# Substitutions in a nanobody designed against a probable molybdenum cofactor guanylyltransferase

The starting design was a 121-residue nanobody modelled against a probable molybdenum cofactor guanylyltransferase from Chloroflexota.

Target sequence: MLSVAVQAGGQSTRMGENKALKPFLGNPLIQRVVTRLAPIADEILVTTNQPADFAFLGLPLFPDLKPGRGPLGGLYTALVSAQNPVVAVVACDMPFVNAELLEAAASLLVTEEADVVIAKTPEGFEPLHAVYRREACIQAIEAAIAQDQWRMVSWFPAVNVRVLTLDEVDRYDPARLAFWNVNTPEDFTEAEQRARLSE

Starting nanobody: QVQLQESGGGLEQPGGSLRLSCATSGVIISDYSTGWYRQAPGKQRELVATFSISGITGYADFVEGRFTISRDNAKNTVYLQMNGLRPEDTAVYYCHALRFNRREKRLEEYWGQGTQVTVSS

The predicted pose of the binder on its target:
């Protein structure tokens, strides 16, 4: 049983919320993300501090449970609000979010008894395209927050993290498009062109 | 099977009013997040108003308090009351319904055929 949580912004910028609503191939970007993840989800939820902006999705909406914690607060809210023991957490600005990669990550989490299954690229970890064991991760994040540690992956030493190799990622995402966050109008234009050519 | 049928569009003067209706069949409309989109010539389709499954309403910034969405579950109908109409509101208005179907593991989406709203300049 897999929950999918989509993060629709945090405390840091309303522009992140506006990006999620910007059209991508004719639909709001966040709707594209939800559509791509629906086939693997037994539950889908959205974290947002602007629930009226996302009500059109018809999905459960959860505001930050610990305001002022940045992206880690959003991750915490996603894990607490999800109802299943395994949770995929994704950003709302990834038009090429990869359901098959997340499903494979969820399988590895169970079979290898990991608490986090996450890719690490040369640019770093991808915590907003990753799978989490709900209970263990909540406890570790609460401990990190109690020690005033806010960095998104600061709590990883407290849990069993299974890092996907680039070869494992490439099996599902050979162009490595999954981790592409679109931010600028130029990003949207380029990403839409790639989607039209490949879809 | 599933049909969303808009009505109530037409020609109006600036400052005037129209009420759009979306009669639905083949679904129970209260199981869906419903709403209205619009598309002017040469522009992308944009969200105007939404009425969520739980009754939360949302409006685009350009509405500026002039439009009101409502839902009548007994009539299986969604409405958009449009007041203070402006020439820039000229567009085709589409009824929309959306929900996550857990059994089929897909986002279920339905559109109406659209109704034209024209506000003279």
């Amino acid at each position: 049983m897999l929950s999918v949580a989509v993060q629709a912004g945090g405390q840091s910028t309303r522009m992140g919320e506006n990006k999620a609503l910007k059209p991508f191939l004719g639909n709001p970007l966040i709707q594209r993300v939800v559509t791509r993840l629906a086939p693997i989800a037994d539950e889908i939820l959205v974290t947002t501090n602007q629930p009226a902006d996302f009500a059109f999705l018809g999905l459960p909406l959860f505001p930050d449970l610990k305001p002022g914690r940045g992206p880690l607060g959003g991750l915490y809210t996603a894990l607490v609000s999800a109802q299943n023991p395994v949770v995929a957490v994704v950003a709302c600005d990834m038009p090429f979010v990869n359901a098959e990669l997340l499903e494979a990550a969820a399988s590895l989490l169970v079979t290898e008894e990991a608490d986090v299954v996450i890719a690490k690229t040369p640019e770093g970890f991808e915590p907003l395209h990753a799978v989490y064991r709900r209970e263990a991760c909540i406890q570790a994040i609460e401990a990190a927050i109690a020690q005033d540690q806010w960095r998104m992956v600061s709590w990883f030493p407290a849990v069993n993290v299974r890092v996907l190799t680039l070869d494992e990622v490439d099996r599902y995402d050979p162009a490595r498009l999954a981790f592409w966050n679109v931010n600028t109008p130029e990003d949207f234009t380029e990403a839409e062109q790639r989607a039209r050519l490949s879809e | 099977q599933v049909q969303l049928q808009e009505s109530g569009g037409g020609l109006e003067q600036p400052g005037g009013s129209l009420r759009l209706s979306c009669a639905t069949s083949g679904v129970i409309i209260s199981d869906y997040s419903t709403g209205w989109y619009r598309q002017a010539p040469g522009k992308q389709r944009e969200l105007v108003a939404t009425f969520s499954i739980s009754g939360i309403t949302g409006y685009a910034d350009f509405v500026e308090g002039r439009f009101t969405i409502s839902r009548d579950n007994a009539k299986n109908t969604v409405y958009l009351q449009m007041n203070g109409l402006r020439p820039e509101d000229t567009a085709v208005y589409y009824c929309h319904a959306l929900r996550f179907n857990r059994r089929e593991k897909r986002l279920e989406e339905y559109w109406g055929q659209g109704t034209q709203v024209t506000v003279s300049s």

Numbering is sequential along each chain and follows no antibody scheme. All structures and outcomes came from computational prediction, and none was measured in an assay.

The binder's CDR1 and CDR2 sat against target A55, F56 and G58, with framework L47 also touching F56 and Q44 reaching target P23. CDR3 covered target F56 and L57, the helix bearing Q31, V34 and A38, and the loop at A41 and D42. Each candidate was made from the best design so far, called the reference, and compared with it. All substitutions were in the binder.

## Candidate 1: L98E and R106D

In CDR3, L98 rested against target F56 and L57, while R106 only grazed target A38. The predicted verdict on this variant was that it strongly destabilized binding. No reliable pose emerged. A carboxylate beside two hydrophobic side chains was plausibly costly, although the charge reversal at 106 may have contributed.

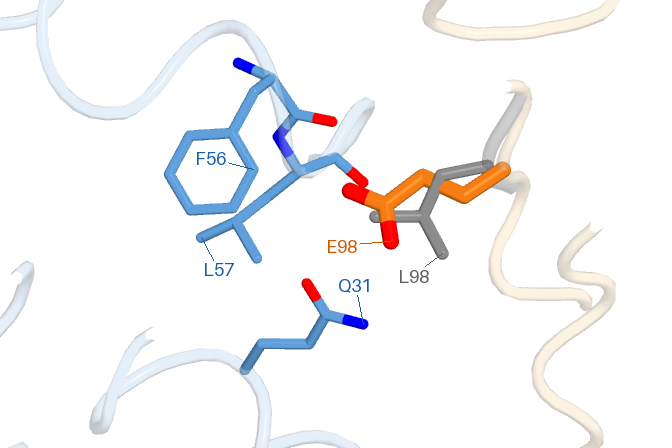
L98E overlaid on the reference pose near target Q31, F56 and L57, with the old side chain gray, the new one orange and target residues blue. Dashes in these pictures mark polar contacts in a single prediction; the text goes by what most predictions agree on, which may be fewer bonds.

## Candidate 2: S52A and R102F

S52 in CDR2 lay against target A55, and R102 in CDR3 brushed target D42. With these substitutions, predicted binding went down. The alanine kept the A55 contact and F102 leaned on D42, but binder I53 lost target G58 and binder F100 lost target A41. An aromatic ring is a poor partner for aspartate, though neither substitution was tested alone.

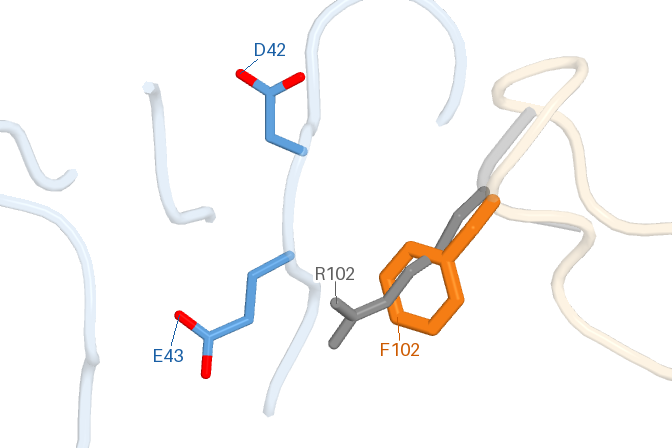
R102F beside target D42 and E43.

## Candidate 3: L98K and F100H

L98 contacted target F56 and L57, and F100 sat among target A38, A41, I44 and L59. This pair tended to worsen modelled binding severely. The complex could not be placed with confidence. Both substitutions brought polar groups to nonpolar surfaces, where shedding water would probably earn little in return.

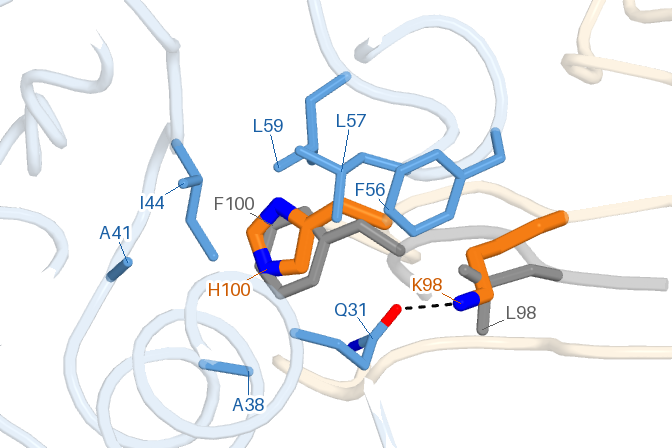
F100H and L98K with target Q31, A38, A41, I44, F56, L57 and L59.

## Candidate 4: F100Y and E109F

F100 occupied the hydrophobic patch around target I44, and E109 in CDR3 hydrogen-bonded to target Q31. The result was likely a far poorer binder than the reference. Its pose was uncertain. Tyrosine adds a hydroxyl that the patch may not accommodate, and phenylalanine cannot reproduce the bond to Q31, so either could have been responsible.

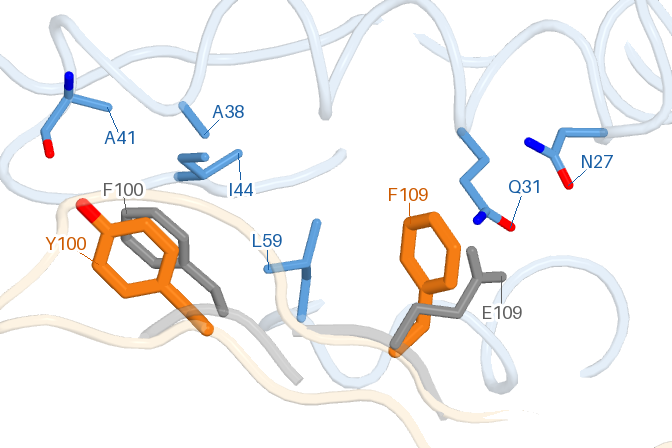
F100Y and E109F overlaid on the reference pose near target Q31, A38, I44 and L59.

## Candidate 5: L98G and K105Y

L98 covered target F56 and L57, while K105 in CDR3 ran along target P39 and A41 and formed a salt bridge with D42. The substitutions likely made the nanobody a much looser binder. No dependable complex was obtained, perhaps because a hydrophobic side chain and a charge pair were removed together.

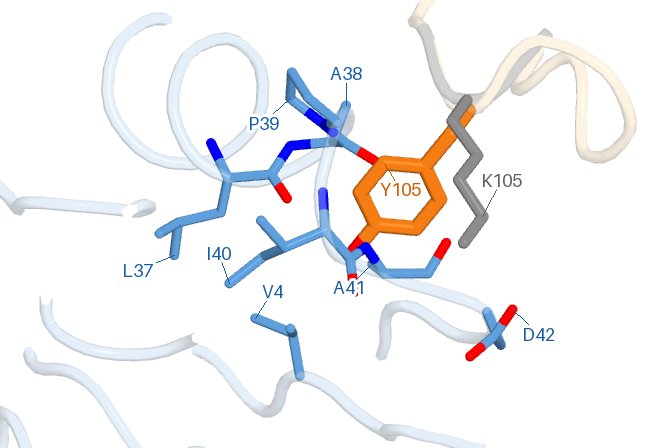
K105Y overlaid on the reference pose near target P39, A41 and D42.

## Candidate 6: S33G

S33 in CDR1 hydrogen-bonded to the backbone of target A55 and F56 and touched F56. This variant was predicted to stabilize binding, and it became the reference.

G33 only skimmed target A55, F56 and G58. However, binder T50 gained a hydrogen bond to the backbone of target A52, and binder I56 gained contacts with target P51 and A52. Removing the side chain may have let CDR2 settle differently against this helix, more than repaying the lost serine bonds.

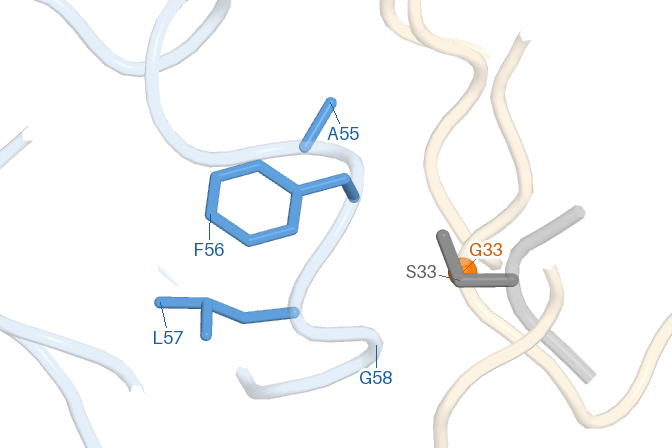
S33G beside target A55, F56, L57 and G58.

## Candidate 7: F100H and L107R

In the S33G reference, F100 contacted target A38, A41 and I44, and L107 in CDR3 lay against target V34 and T35. Computed binding fell sharply with this pair. The model found no convincing arrangement. As in candidate 3, histidine at 100 accompanied a new charge at a leucine site, which suggested that these largely nonpolar surfaces tolerated polar replacements poorly.

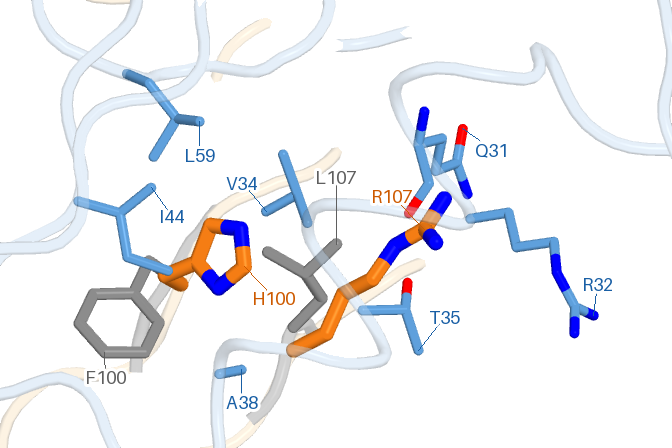
F100H and L107R overlaid on the reference pose near target V34, T35, A38 and I44.

## Candidate 8: R102Q and K105S

R102 now touched target D42 and hydrogen-bonded to its backbone, while K105 contacted target P39 and paired with the D42 carboxylate. Together, the substitutions tended to weaken predicted binding.

Q102 preserved both arginine contacts. S105 kept P39 and bonded to the backbone of target A41, but the salt bridge was gone. Elsewhere, binder Y37 and L47 gained target P28 and F56, respectively, while binder T50 and I56 lost target A55 and P51. Neutral hydrogen bonds may not have compensated for two positive charges removed near D42.

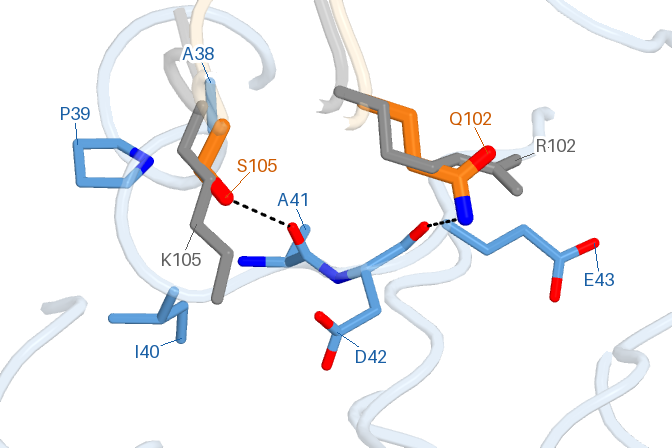
K105S and R102Q beside target P39, A41, D42 and E43.

## Candidate 9: R99F

R99 in CDR3 made only marginal contact with target L57. The substitution gave a binder likely on par with the reference and was not carried forward. F99 made no persistent target contact, so the ring probably had no surface to bury itself against.

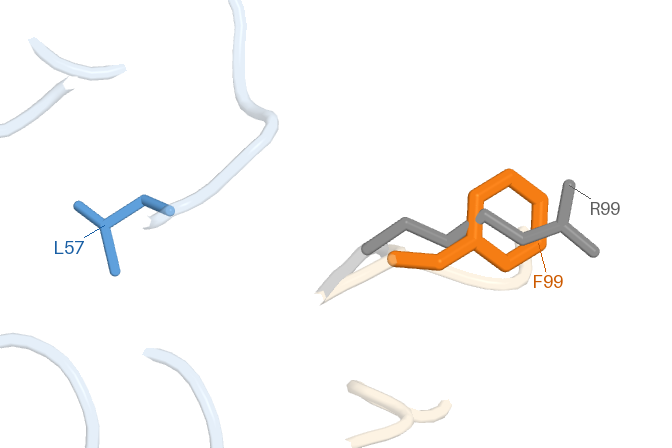
R99F near target L57.

## Candidate 10: L98I and R102K

L98 touched target Q31, F56 and L57, and R102 held the backbone of target D42. These substitutions likely left the binder far looser than the reference.

I98 retained Q31 and L57 but lost F56, and K102 made only glancing contact with D42. Although both changes were conservative, isoleucine branches closer to the backbone and lysine offers fewer hydrogen-bond donors. Shape therefore seemed to matter beyond hydrophobicity and charge, at one or both positions.

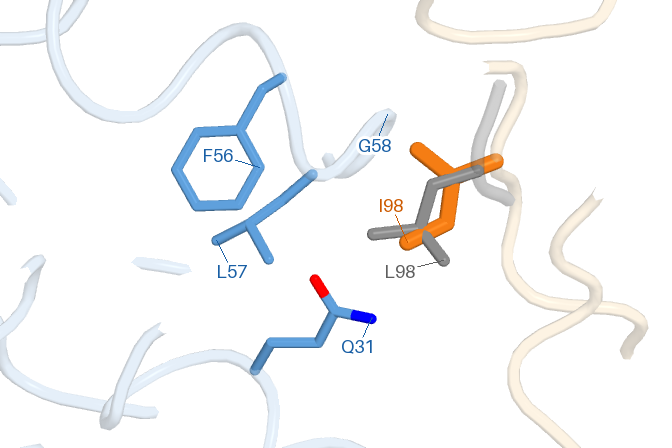
L98I beside target Q31, F56, L57 and G58.

## Candidate 11: L98G and K105N

L98 spanned target Q31, F56 and L57, and K105 met target P39 and D42. The variant was predicted to be strongly destabilizing for binding. It had no well-defined pose. As in candidate 5, glycine probably left the hydrophobic patch uncovered, while the neutral residue at 105 could not form a salt bridge.

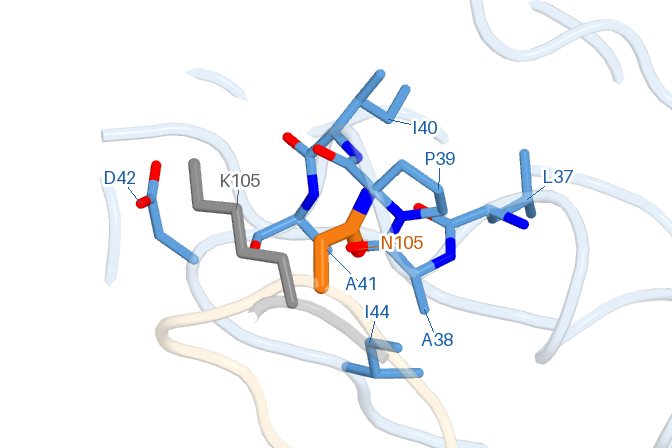
K105N overlaid on the reference pose near target P39, A41 and D42.

## Candidate 12: G33Y and G58A

Binder G33 lay just within reach of target A55, F56 and G58, and the binder's own G58, in CDR2, grazed target A52. Modelled binding dropped steeply when both were replaced. The nanobody could not be reliably positioned. Both glycines faced the target at short range, so added side chains, especially the tyrosine, may have crowded the interface.

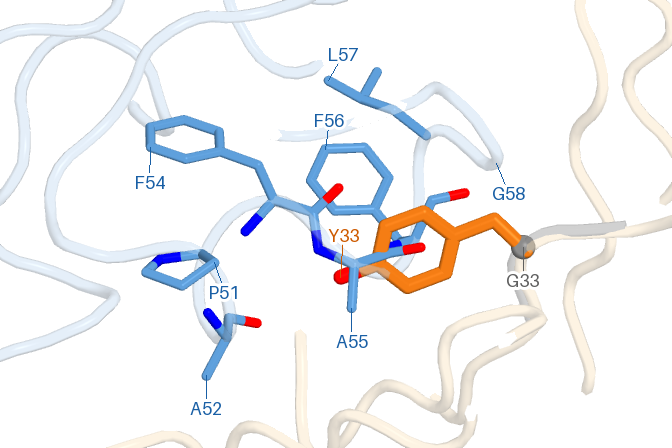
G33Y overlaid on the reference pose near target A52, A55, F56 and G58.

## Candidate 13: K105I and L107I

K105 contacted target P39 and formed the salt bridge to D42, and L107 rested on target V34 and T35. This combination tended to worsen predicted binding greatly. No trustworthy pose was found. Loss of the charge pair was one plausible cause, and altered branching against the helix at V34 was another.

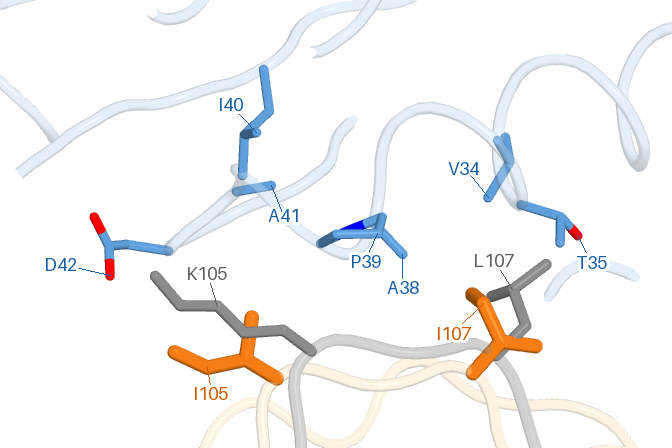
K105I and L107I with target V34, T35, P39 and D42.

## Candidate 14: G33Y and G58F

The two binder glycines again started from light contacts, G33 with target A55, F56 and G58, and binder G58 with target A52. The variant was likely a much poorer binder than the reference. Its placement was unresolved. Crowding was again a reasonable inference, but the shared G33Y prevented any separate judgment of position 58.

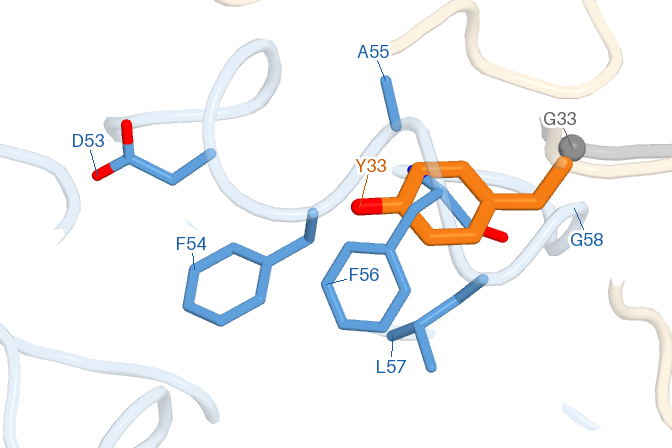
G33Y overlaid on the reference pose near target A55, F56, L57 and G58.

## Candidate 15: G58S

Binder G58, which lightly touched target A52, was here replaced alone. The serine likely made the nanobody a far looser binder.

S58 contacted target A52 and hydrogen-bonded to target D53. Binder R45 gained a bond to the backbone of target G26, and binder F100 reached target L59, while binder T50 and I56 lost target A55 and P51, respectively. These contacts did not readily explain so large a decline. Even a small side chain here may have displaced CDR2, which would also fit the alanine and phenylalanine candidates.

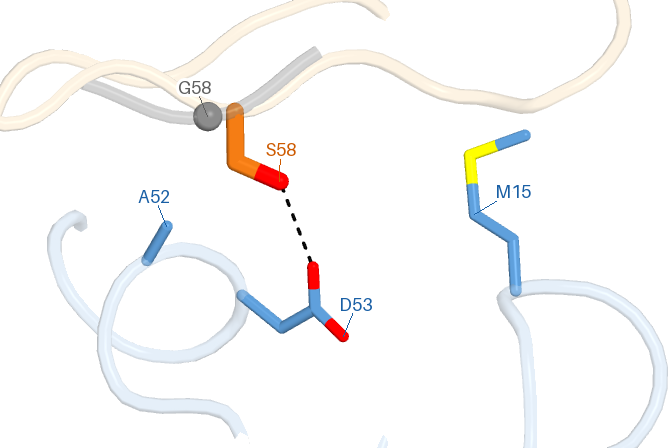
G58S near target M15, A52 and D53.

## Candidate 16: G33S and I53P

Binder G33 skimmed target A55, F56 and G58, and I53 in CDR2 lay against target G58. The predicted verdict was that this variant stabilized binding, and it became the reference.

S33 recovered its contact with target F56 and its backbone bonds to A55 and F56, and P53 kept the contact with target G58. Binder L47, I56 and F100 gained target F56, A55 and L59, respectively, while the contacts gained in candidate 6 were lost.

Because G33S restored the original serine, this candidate differed from the start only by I53P, which isolated the proline's benefit in that background. Its ring may have stiffened CDR2 in a conformation suited to the target.

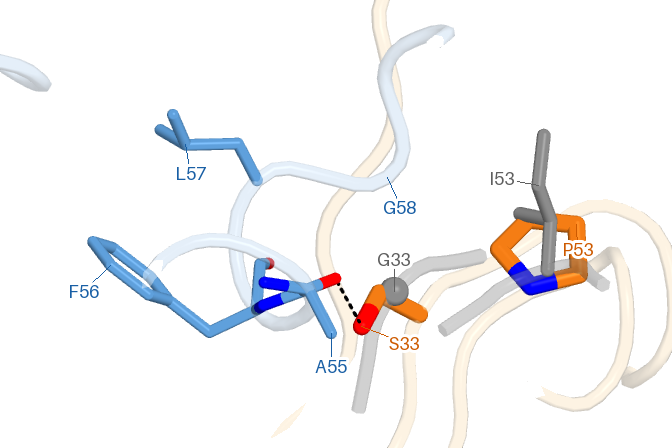
G33S and I53P beside target A55, F56, L57 and G58.

## Candidate 17: I56A

Binder I56 in CDR2 rested against target A55. Predicted binding went down sharply with alanine in its place. The shorter side chain made no lasting target contact. Binder L98 gained target Q31, but binder R102 lost its bond to the backbone of target D42. The isoleucine's reach probably helped seat the whole nanobody.

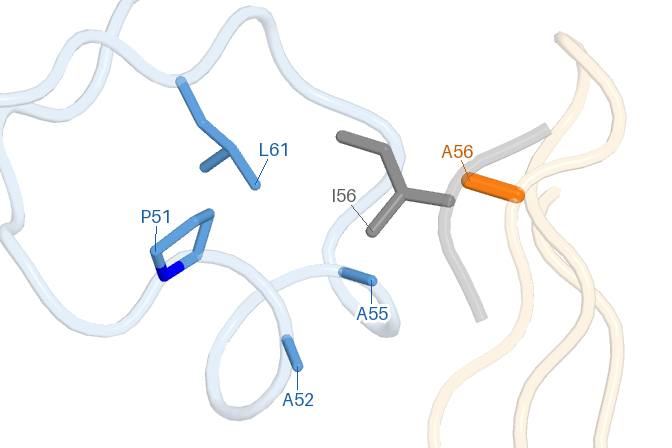
I56A near target P51, A52, A55 and L61.

## The best design

The best design was candidate 16, whose only net substitution was I53P. It had a confidently modelled interface and was predicted to bind far better than the starting nanobody.

Final nanobody: QVQLQESGGGLEQPGGSLRLSCATSGVIISDYSTGWYRQAPGKQRELVATFSPSGITGYADFVEGRFTISRDNAKNTVYLQMNGLRPEDTAVYYCHALRFNRREKRLEEYWGQGTQVTVSS

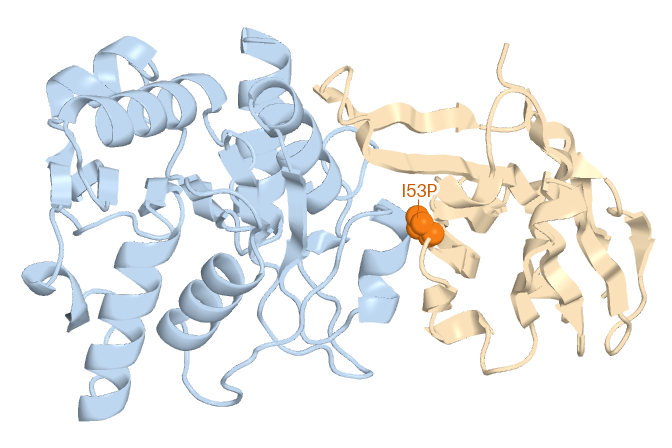
The whole final complex, with the target pale blue, the binder pale orange and the side chain that differs from the start as orange spheres.

## What the predictions favored against this target

Around target A55 to G58, the predictions favored a close-fitting CDR2, with proline at binder position 53, isoleucine rather than alanine at 56, and glycine at 58. Position 33 suited a small residue: glycine beat serine alongside I53, while the best design paired serine with P53.

In CDR3, they favored retaining L98 against target F56 and L57, F100 against target A38, A41, I44 and L59, and L107 against target V34. Binder K105 and R102 complemented target D42, and binder E109 bonded to target Q31. These preferences came from paired substitutions, so individual contributions remained uncertain.

The predictions argued against polar or charged groups on the hydrophobic patches, loss of positive charge near target D42, and added bulk at binder positions 33 and 58. Neither a conservative substitution nor an extra hydrogen bond ensured that predicted binding was preserved.